Antibody mutations against a phage gp6-like head-tail connector protein

The target is a phage gp6-like head-tail connector protein: MITLTDIKQHLRLDLNPDSETDPELQRMLDAAMDHVSQYLNRPVPWTDESSSEDVFPASVQAAVLLIVGDLYENREGATNGSVITANPTVERLLHMYRVGLGV

The starting antibody Fv, with each chain numbered sequentially: VH: QVQLQQSGAELVKPGASVKISCKASGVTYNRYFMNWVKQRPGKGLEWIGQIYPKSGSTNYNGKFKGKATLTADKSSSTAYMQLSSLSSEDSAVYFCARKFFLKPKEYKVYWGQGTSVTVSS VL: DIQMTQTTSSLSASLGDRVTISCRASQDIDKLLNWYQQKPDGTVKLLIYYADTLESGVPSRFSGSGSGTDYSLTISNLEQEDIATYFCQQNFSYPPTFGGGTKLEIK

Here is the predicted structure of the unmutated complex.
Amino acid sequence: MITLTDIKQHLRLDLNPDSETDPELQRMLDAAMDHVSQYLNRPVPWTDESSSEDVFPASVQAAVLLIVGDLYENREGATNGSVITANPTVERLLHMYRVGLGV
Amino acid sequence: QVQLQQSGAELVKPGASVKISCKASGVTYNRYFMNWVKQRPGKGLEWIGQIYPKSGSTNYNGKFKGKATLTADKSSSTAYMQLSSLSSEDSAVYFCARKFFLKPKEYKVYWGQGTSVTVSS
Amino acid sequence: DIQMTQTTSSLSASLGDRVTISCRASQDIDKLLNWYQQKPDGTVKLLIYYADTLESGVPSRFSGSGSGTDYSLTISNLEQEDIATYFCQQNFSYPPTFGGGTKLEIK
Repeated sequence: MITLTDIKQHLRLDLNPDSETDPELQRMLDAAMDHVSQYLNRPVPWTDESSSEDVFPASVQAAVLLIVGDLYENREGATNGSVITANPTVERLLHMYRVGLGV
Repeated sequence: QVQLQQSGAELVKPGASVKISCKASGVTYNRYFMNWVKQRPGKGLEWIGQIYPKSGSTNYNGKFKGKATLTADKSSSTAYMQLSSLSSEDSAVYFCARKFFLKPKEYKVYWGQGTSVTVSS
Repeated sequence: DIQMTQTTSSLSASLGDRVTISCRASQDIDKLLNWYQQKPDGTVKLLIYYADTLESGVPSRFSGSGSGTDYSLTISNLEQEDIATYFCQQNFSYPPTFGGGTKLEIK
């Protein structure tokens, strides 16, 4: 699981709790996780259901952090929502885990 | 071992509603999508939609918007589909189905046994 | 919606035969295609996903092939238990859609 500490390290921010910015970072994380889940057509993280282990591959985690970084860099330039810019690196990190829609 | 057990056959009148259940058993799973599929005799298979039981989020085939409503009760591991304003076109067998994920990229698909809905006057 | 066409609606073959079932998509679906088996009792199961990957536990006499718009399922060494209707399904774009099915009977 990605934590606010992981995000702060990725963005090179102060690791101390900040009651004003931490909720905003959490919303960025939630948005990034949802976007990755929609792109992969699966819950993220997902479960290896034979072993009950969570599956959150390093490449998928890296993609989430890149999306959070993009949201963070554009936080003051965005008007009323997130504009997630197409990023070939993000898509390349995710492509191998994408499944077909539905069943 | 995963098993999807659907509720029993329904005989209903036009204009009524029916609610079909699909109970998952075998392991506690909260990170999967439950799908619903319609099969009419001679018409093949149609995907109705899916629900993510953990969040309640749904995605519908536009053809079934307003007809089908998907819900879930994560505490009982049961997904539901309600069909409203029933007509003869709704007479069909209805399946629930889900992907069962394996590491890192493989999966199986499990189907319920099907629930027959017959709409007759 | 992407239309999936199985032009052969029924097929008869003998035990031990090799049969091929065709499926054509109305556009390129990038191998995002599944094959399902429905037994006469109504039971449905996945055989093949991503055009050519067998689900675990499916006998190796089943195989899938194809790309772009043209796909096929091949059953070698046909057995009595293979009596079923076979459906292809694209899962490239919403809504996922199914072919009309090919009913396989043993002579």

All structures and binding outcomes here come from a model, and none is measured.

The first step combines heavy-chain Y52D and F101D. Tyr52, in CDR-H2, rests on target Pro43. Phe101, in CDR-H3, lies against target Arg42, Pro43 and Val99, and its backbone hydrogen-bonds to Glu49. With these mutations, the predicted association with the target deteriorates sharply. No reliable pose emerges. Small, charged aspartates probably cannot cover the nonpolar surface that the two rings occupy.

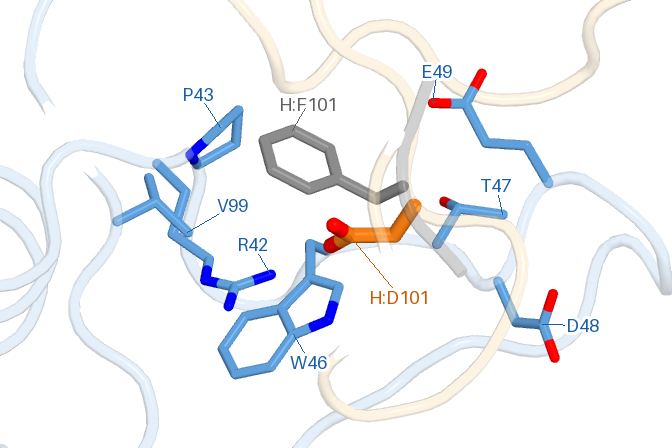
Heavy-chain F101D overlaid on the earlier pose near target Arg42, Pro43 and Glu49, with the old side chain gray, the new one orange and target residues blue. These views use one predicted model apiece and draw its polar contacts as dashes; some don't hold up in repeat predictions, and the text doesn't count them.

Next come heavy-chain F33L and light-chain L32S. Phe33, in CDR-H1, sits against target Asn41, Arg42 and Pro43, while Leu32, in CDR-L1, grazes Gly100. The binder's modelled hold loosens. Leu33 keeps the same partners, Ser32 has no lasting contact, and CDR-H3 slips from target Asp48 and Tyr97 as other contacts form. Either smaller side chain may fill its space less well.

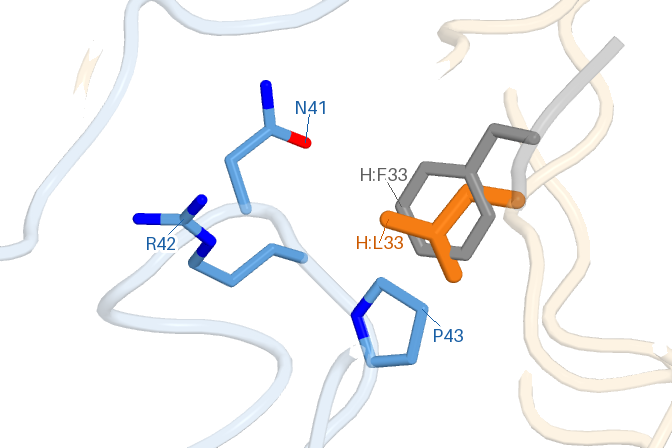
Heavy-chain F33L beside target Asn41, Arg42 and Pro43.

Heavy-chain F101K is paired with light-chain P96W, replacing the ring on target Arg42, Pro43 and Val99 and a CDR-L3 proline on target Leu101. From what the model says, the pair likely diminishes binding greatly. The binder cannot be placed with confidence. Lysine may be a poor substitute for a flat ring, and tryptophan may crowd Leu101.

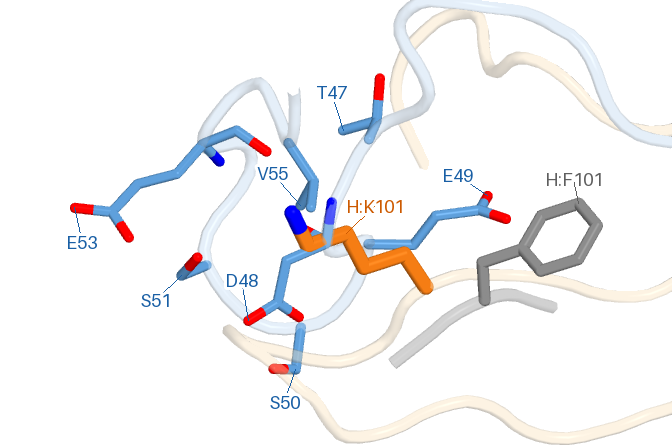
Heavy-chain F101K overlaid on the earlier pose near target Asp48, Glu49 and Ser50.

Heavy-chain A97W and K105V both lie in CDR-H3, where Ala97 just reaches target Val103 and Lys105 leans on target Tyr97. This binder is predicted to bind less avidly than the best design so far. Its pose is uncertain, but tryptophan could overfill the space by Val103, or valine could fall short of Tyr97.

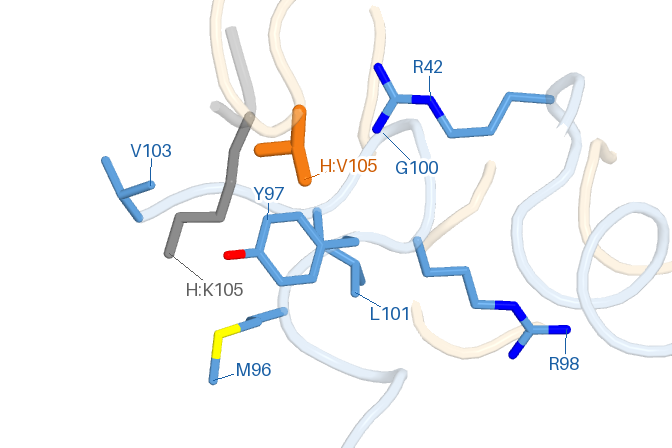
Heavy-chain K105V near target Met96, Tyr97 and Arg98.

Heavy-chain Y32L and Y52F change two tyrosines at target Pro43, which Tyr32 brushes and Tyr52 rests on. Set against the best design so far, the variant is a much weaker binder in the model. No dependable pose is found. The Tyr32 ring or the Tyr52 hydroxyl may support the loops, though the contacts do not explain so large a loss.

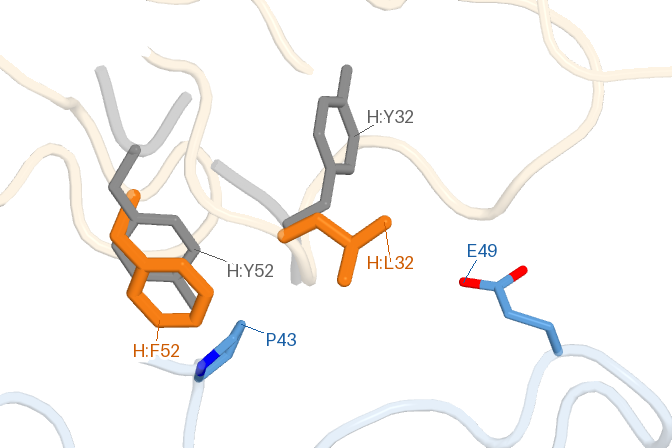
Heavy-chain Y52F and Y32L with target Pro43 and Glu49.

Light-chain Q89K changes a CDR-L3 glutamine in faint contact with target Leu101 and Val103. Owing to this mutation, the modelled complex strengthens, and Q89K is carried forward. Lys89 hydrogen-bonds to the backbone of Leu101. Heavy-chain Pro104 also engages target Arg42 and Tyr97, and heavy-chain Trp111 meets Val103, although a few other contacts fade. Lysine's long reach and charged amine probably suit the backbone carbonyls of the target's tail.

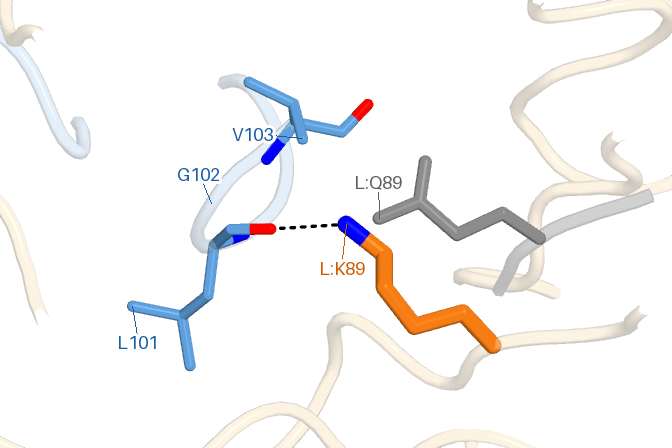
Light-chain Q89K beside target Leu101, Gly102 and Val103.

Heavy-chain F33M and F101Q replace the ring on target Asn41, Arg42 and Pro43 and the ring now on Arg42 and Val99. With them, the predicted association deteriorates severely. The model settles on no trustworthy pose. Flexible side chains may lack the broad faces that fit along Arg42, though either mutation could be responsible.

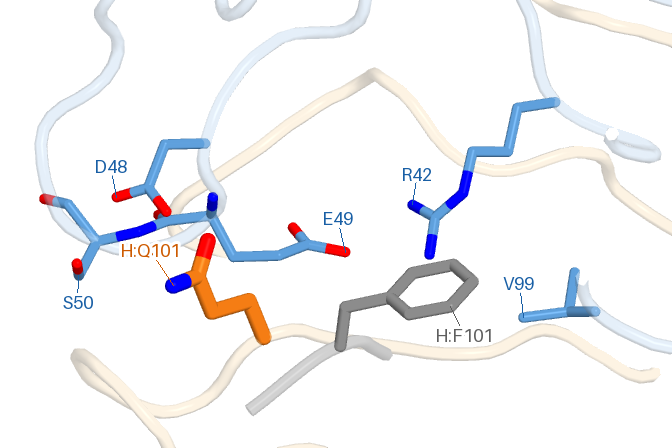
Heavy-chain F101Q overlaid on the earlier pose near target Arg42, Glu49 and Val99.

Heavy-chain P104D alters a CDR-H3 proline that touches target Tyr97 and hydrogen-bonds through its backbone to Arg42. The predicted hold is about unchanged, and the mutation is not kept. Asp104 preserves the Arg42 bond, while heavy-chain Lys105 takes up the Tyr97 contact. A bond made by the backbone can plausibly survive a change of side chain.

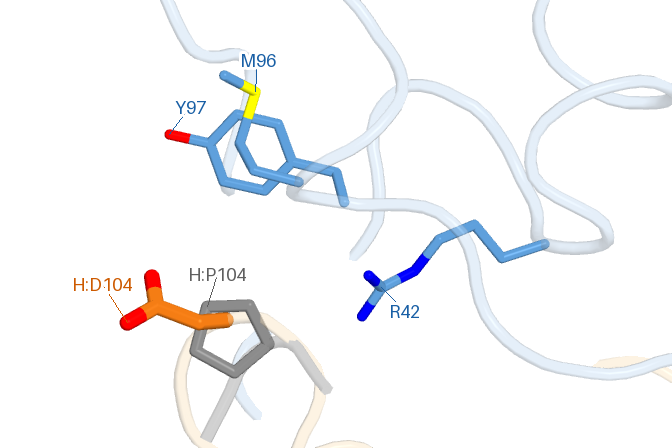
Heavy-chain P104D with target Arg42, Met96 and Tyr97.

The following step joins heavy-chain P104D, at target Arg42 and Tyr97, to heavy-chain N30D, at a CDR-H1 position with no lasting target contact. The model suggests that the pair likely diminishes binding. Asp30 makes no steady contact either. Asp104 bonds through its backbone to target Arg42 and Asp48, bringing two negative side chains close together. Since P104D alone is neutral, adding N30D seems to cause the loss, perhaps by adding negative charge near an acidic target surface.

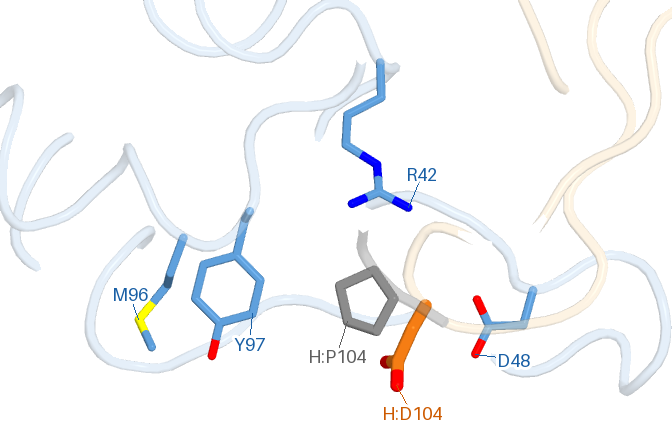
Heavy-chain P104D near target Arg42, Asp48 and Tyr97.

Light-chain L32Y and S93E change residues that only skim target Gly100 and Leu101, respectively. This binder is expected to bind more avidly than the best design so far, and both mutations are carried forward. Tyr32 lies across target Val99 and Gly100, Glu93 stays marginal, and light-chain Lys89 adds a bond to the Val103 backbone. Glycine leaves the backbone exposed for a flat ring to cover, making Tyr32 the likelier contributor, although this step does not isolate it.

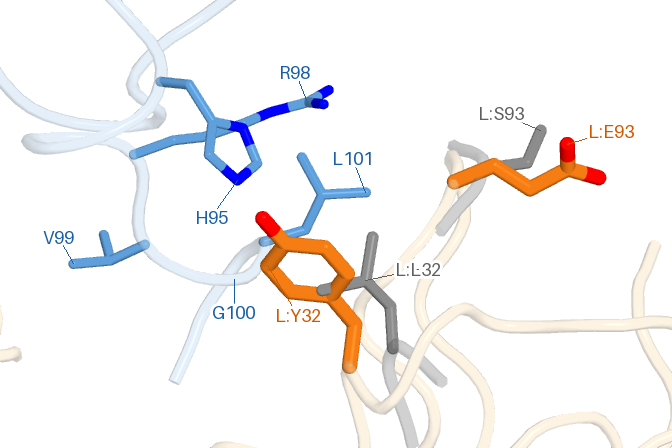
Light-chain L32Y and S93E near target Val99, Gly100 and Leu101.

Heavy-chain F33M now accompanies F101K. Phe33 touches target Asn41, Arg42 and Pro43, while Phe101 touches Arg42, Pro43 and Trp46 and shares a backbone hydrogen bond with Glu49. The variant is predicted to be a far weaker binder than the best design so far. No pose is convincing. Aspartate, glutamine and lysine at heavy-chain 101 all accompany large losses, suggesting that shape matters more there than charge.

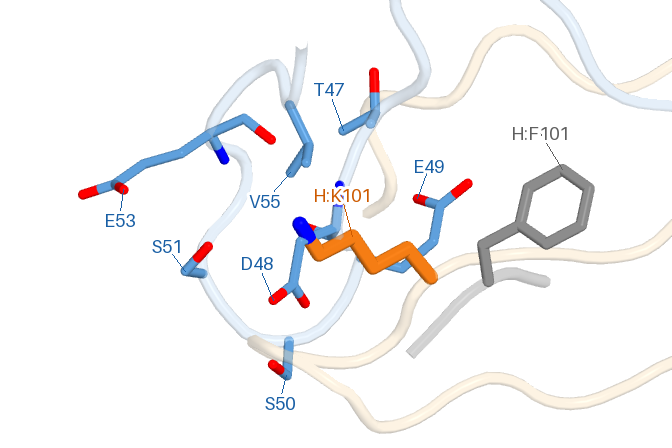
Heavy-chain F101K overlaid on the earlier pose near target Thr47, Asp48 and Glu49.

Heavy-chain Q50A and F100L replace a CDR-H2 glutamine at the edge of target Gly102 and a CDR-H3 ring against Glu49. Owing to the pair, the computed complex weakens greatly. Ala50 loses its contact, while Leu100 still touches Glu49. These modest changes do not explain the size of the loss, and either original residue may help shape the binding site.

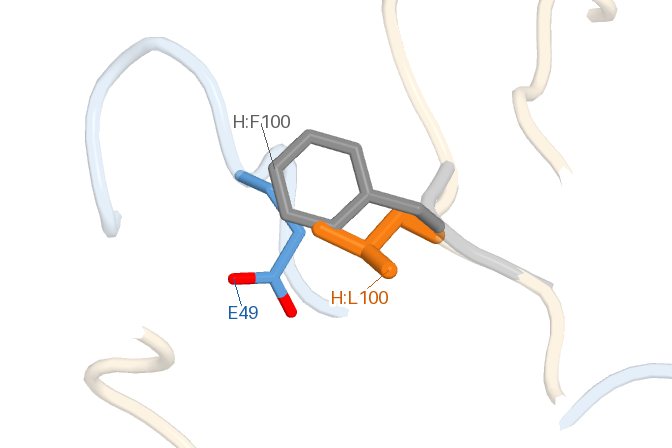
Heavy-chain F100L beside target Glu49.

Heavy-chain K103G and P104D alter neighbors in CDR-H3. Lys103 grazes target Asp48, and Pro104 meets Arg42 and Tyr97. With both mutations, the predicted association improves, and both are kept. Gly103 lightly touches Arg42 and Asp48, and Asp104 retains the proline's contacts. Heavy-chain Phe101 regains target Val99, and heavy-chain Lys105 reaches Tyr97. P104D alone is neutral in an earlier design, so glycine's freedom to bend may let the loop settle, perhaps in concert with the loss of proline.

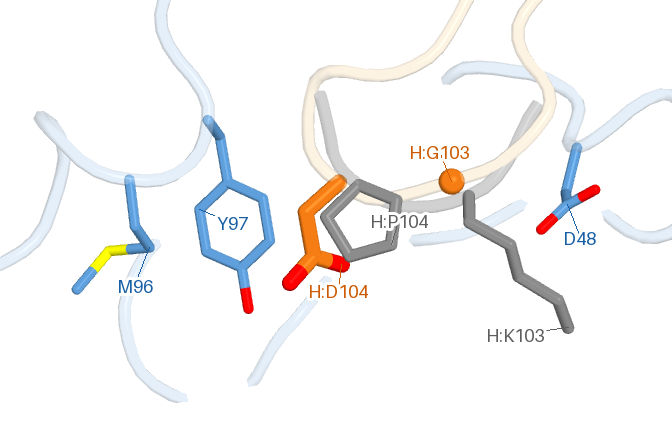
Heavy-chain P104D and K103G near target Asp48, Met96 and Tyr97.

Heavy-chain R31K and F101Y are both conservative mutations. Arg31, in CDR-H1, lies on target Pro45 and Trp46 and forms a salt bridge with Asp54. Phe101 touches target Arg42, Trp46 and Val99. The modelled hold loosens. Lys31 keeps the salt bridge but loses Pro45 and Trp46. Tyr101 keeps its backbone bond to Glu49 but trades Val99 for Pro43. Arginine's flat end may supply packing that lysine lacks, or the added hydroxyl may displace the ring.

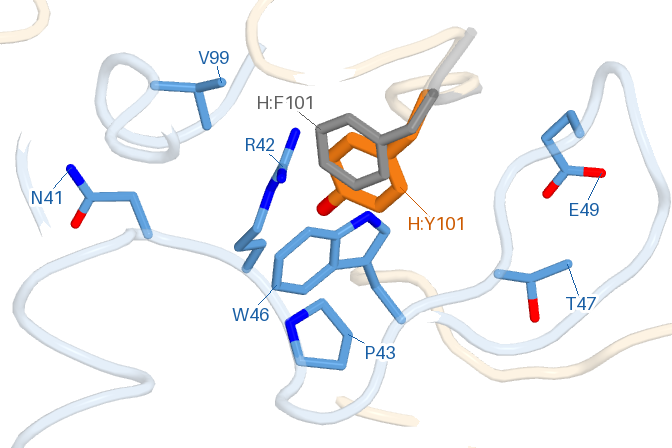
Heavy-chain F101Y among target Arg42, Pro43, Trp46 and Val99.

Heavy-chain F100L is combined with light-chain Y32L, changing the rings on target Glu49 and on Val99 and Gly100, respectively. By the model's account, the pair likely diminishes binding. Leu100 stays on Glu49, but Leu32 has no steady hold on the target. This fits a role for tyrosine in covering the tail, although F100L appears in another weakened variant and may share the cost.

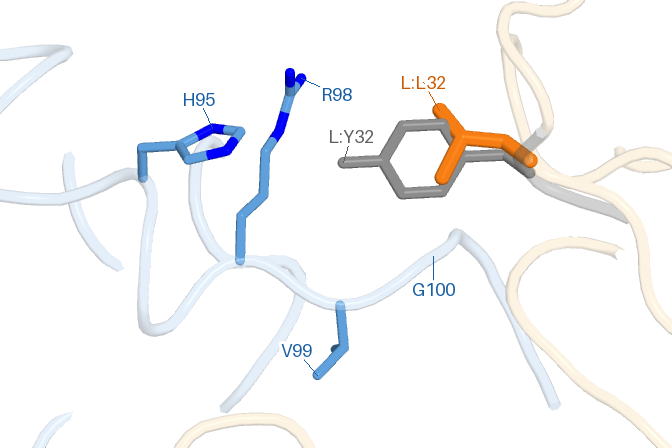
Light-chain Y32L near target Val99 and Gly100.

Heavy-chain F101P comes with light-chain P96S. Phe101 touches target Arg42, Trp46 and Val99 and bonds to the Glu49 backbone, whereas Pro96 now only brushes Leu101. The binder is expected to bind far less avidly than the best design so far. The model offers no secure pose. Proline lacks both an aromatic ring and a backbone amide hydrogen, so it could disrupt packing and hydrogen bonding together. Serine may also loosen CDR-L3.

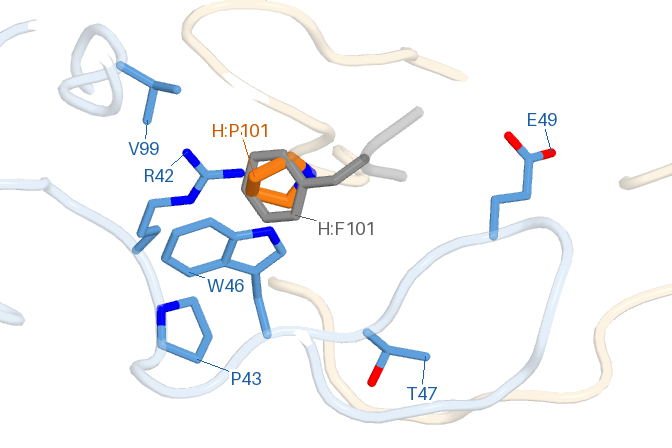
Heavy-chain F101P near target Arg42, Trp46, Glu49 and Val99.

Heavy-chain Y29V and D104E change a CDR-H1 tyrosine on target Thr47 and Ser52 and the aspartate at Arg42 and Tyr97. In the model, the variant is a roughly equivalent binder, and it is not adopted. Val29 keeps both partners and adds Glu49, while Glu104 preserves the aspartate's contacts. Both positions seem tolerant of a change in size.

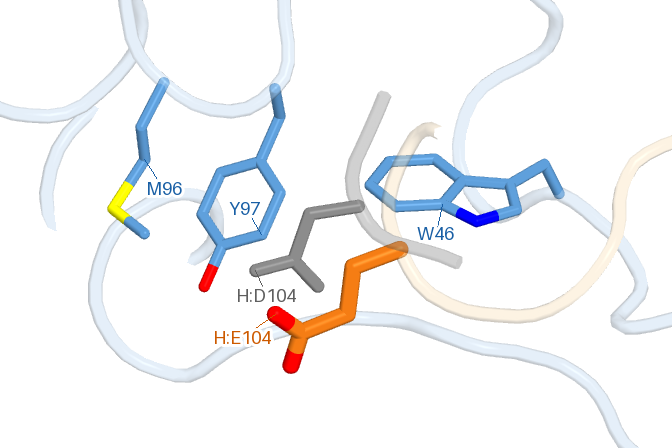
Heavy-chain D104E near target Trp46, Met96 and Tyr97.

Heavy-chain K105M replaces a lysine lying along target Met96 and Tyr97. The predicted complex stays about as strong as before, so the mutation is left out. Met105 touches Tyr97 and Val99, and heavy-chain Gly103 gains backbone bonds to target Trp46 and Asp48. A long side chain probably serves here with or without a charge, and extra contacts need not improve a prediction.

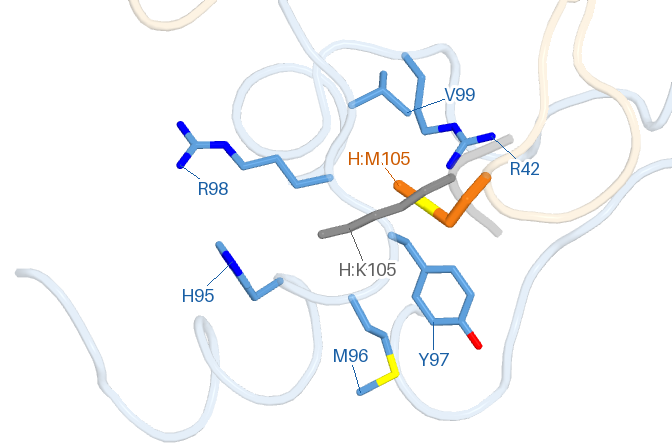
Heavy-chain K105M near target Met96, Tyr97 and Val99.

The best design overall carries light-chain L32Y, Q89K and S93E with heavy-chain K103G and P104D. It is predicted to bind far better than the starting antibody, with moderate confidence in the interface. Its sequence is: VH: QVQLQQSGAELVKPGASVKISCKASGVTYNRYFMNWVKQRPGKGLEWIGQIYPKSGSTNYNGKFKGKATLTADKSSSTAYMQLSSLSSEDSAVYFCARKFFLGDKEYKVYWGQGTSVTVSS VL: DIQMTQTTSSLSASLGDRVTISCRASQDIDKYLNWYQQKPDGTVKLLIYYADTLESGVPSRFSGSGSGTDYSLTISNLEQEDIATYFCKQNFEYPPTFGGGTKLEIK

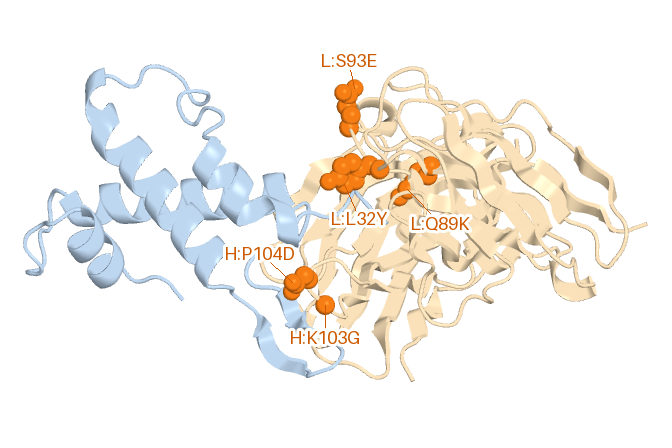
The whole final complex, with the target pale blue, the binder pale orange and side chains that differ from the start as orange spheres.

The predictions favor a binder that grips two parts of this target. On the stretch from Arg42 to Asp54, they favor heavy-chain aromatics, with Phe33 and Tyr52 at Pro43, Phe100 at Glu49, and Phe101 against Arg42 and Trp46 with its backbone bonded to Glu49. Heavy-chain Arg31 and Arg98 supply positive partners for target Asp54 and Glu49.

The target's tail, Val99 to Val103, appears to want nonpolar cover and backbone hydrogen bonds. Light-chain Tyr32 and Tyr94 and heavy-chain Tyr107 and Val109 provide cover, while heavy-chain Lys99 and light-chain Asn34, Tyr36 and Asn91 provide bonds. Lysine at light-chain 89 is the one gain isolated by a single mutation, although its bonds are not evident in the final model.

The predictions also favor heavy-chain Gly103 together with Asp104, and they tolerate some variety at heavy-chain 29, 104 and 105. They argue against replacing heavy-chain Phe101 or its aromatic companions, crowding the tail with tryptophan, and adding negative charge at heavy-chain 30, though most of these cautions rest on paired mutations.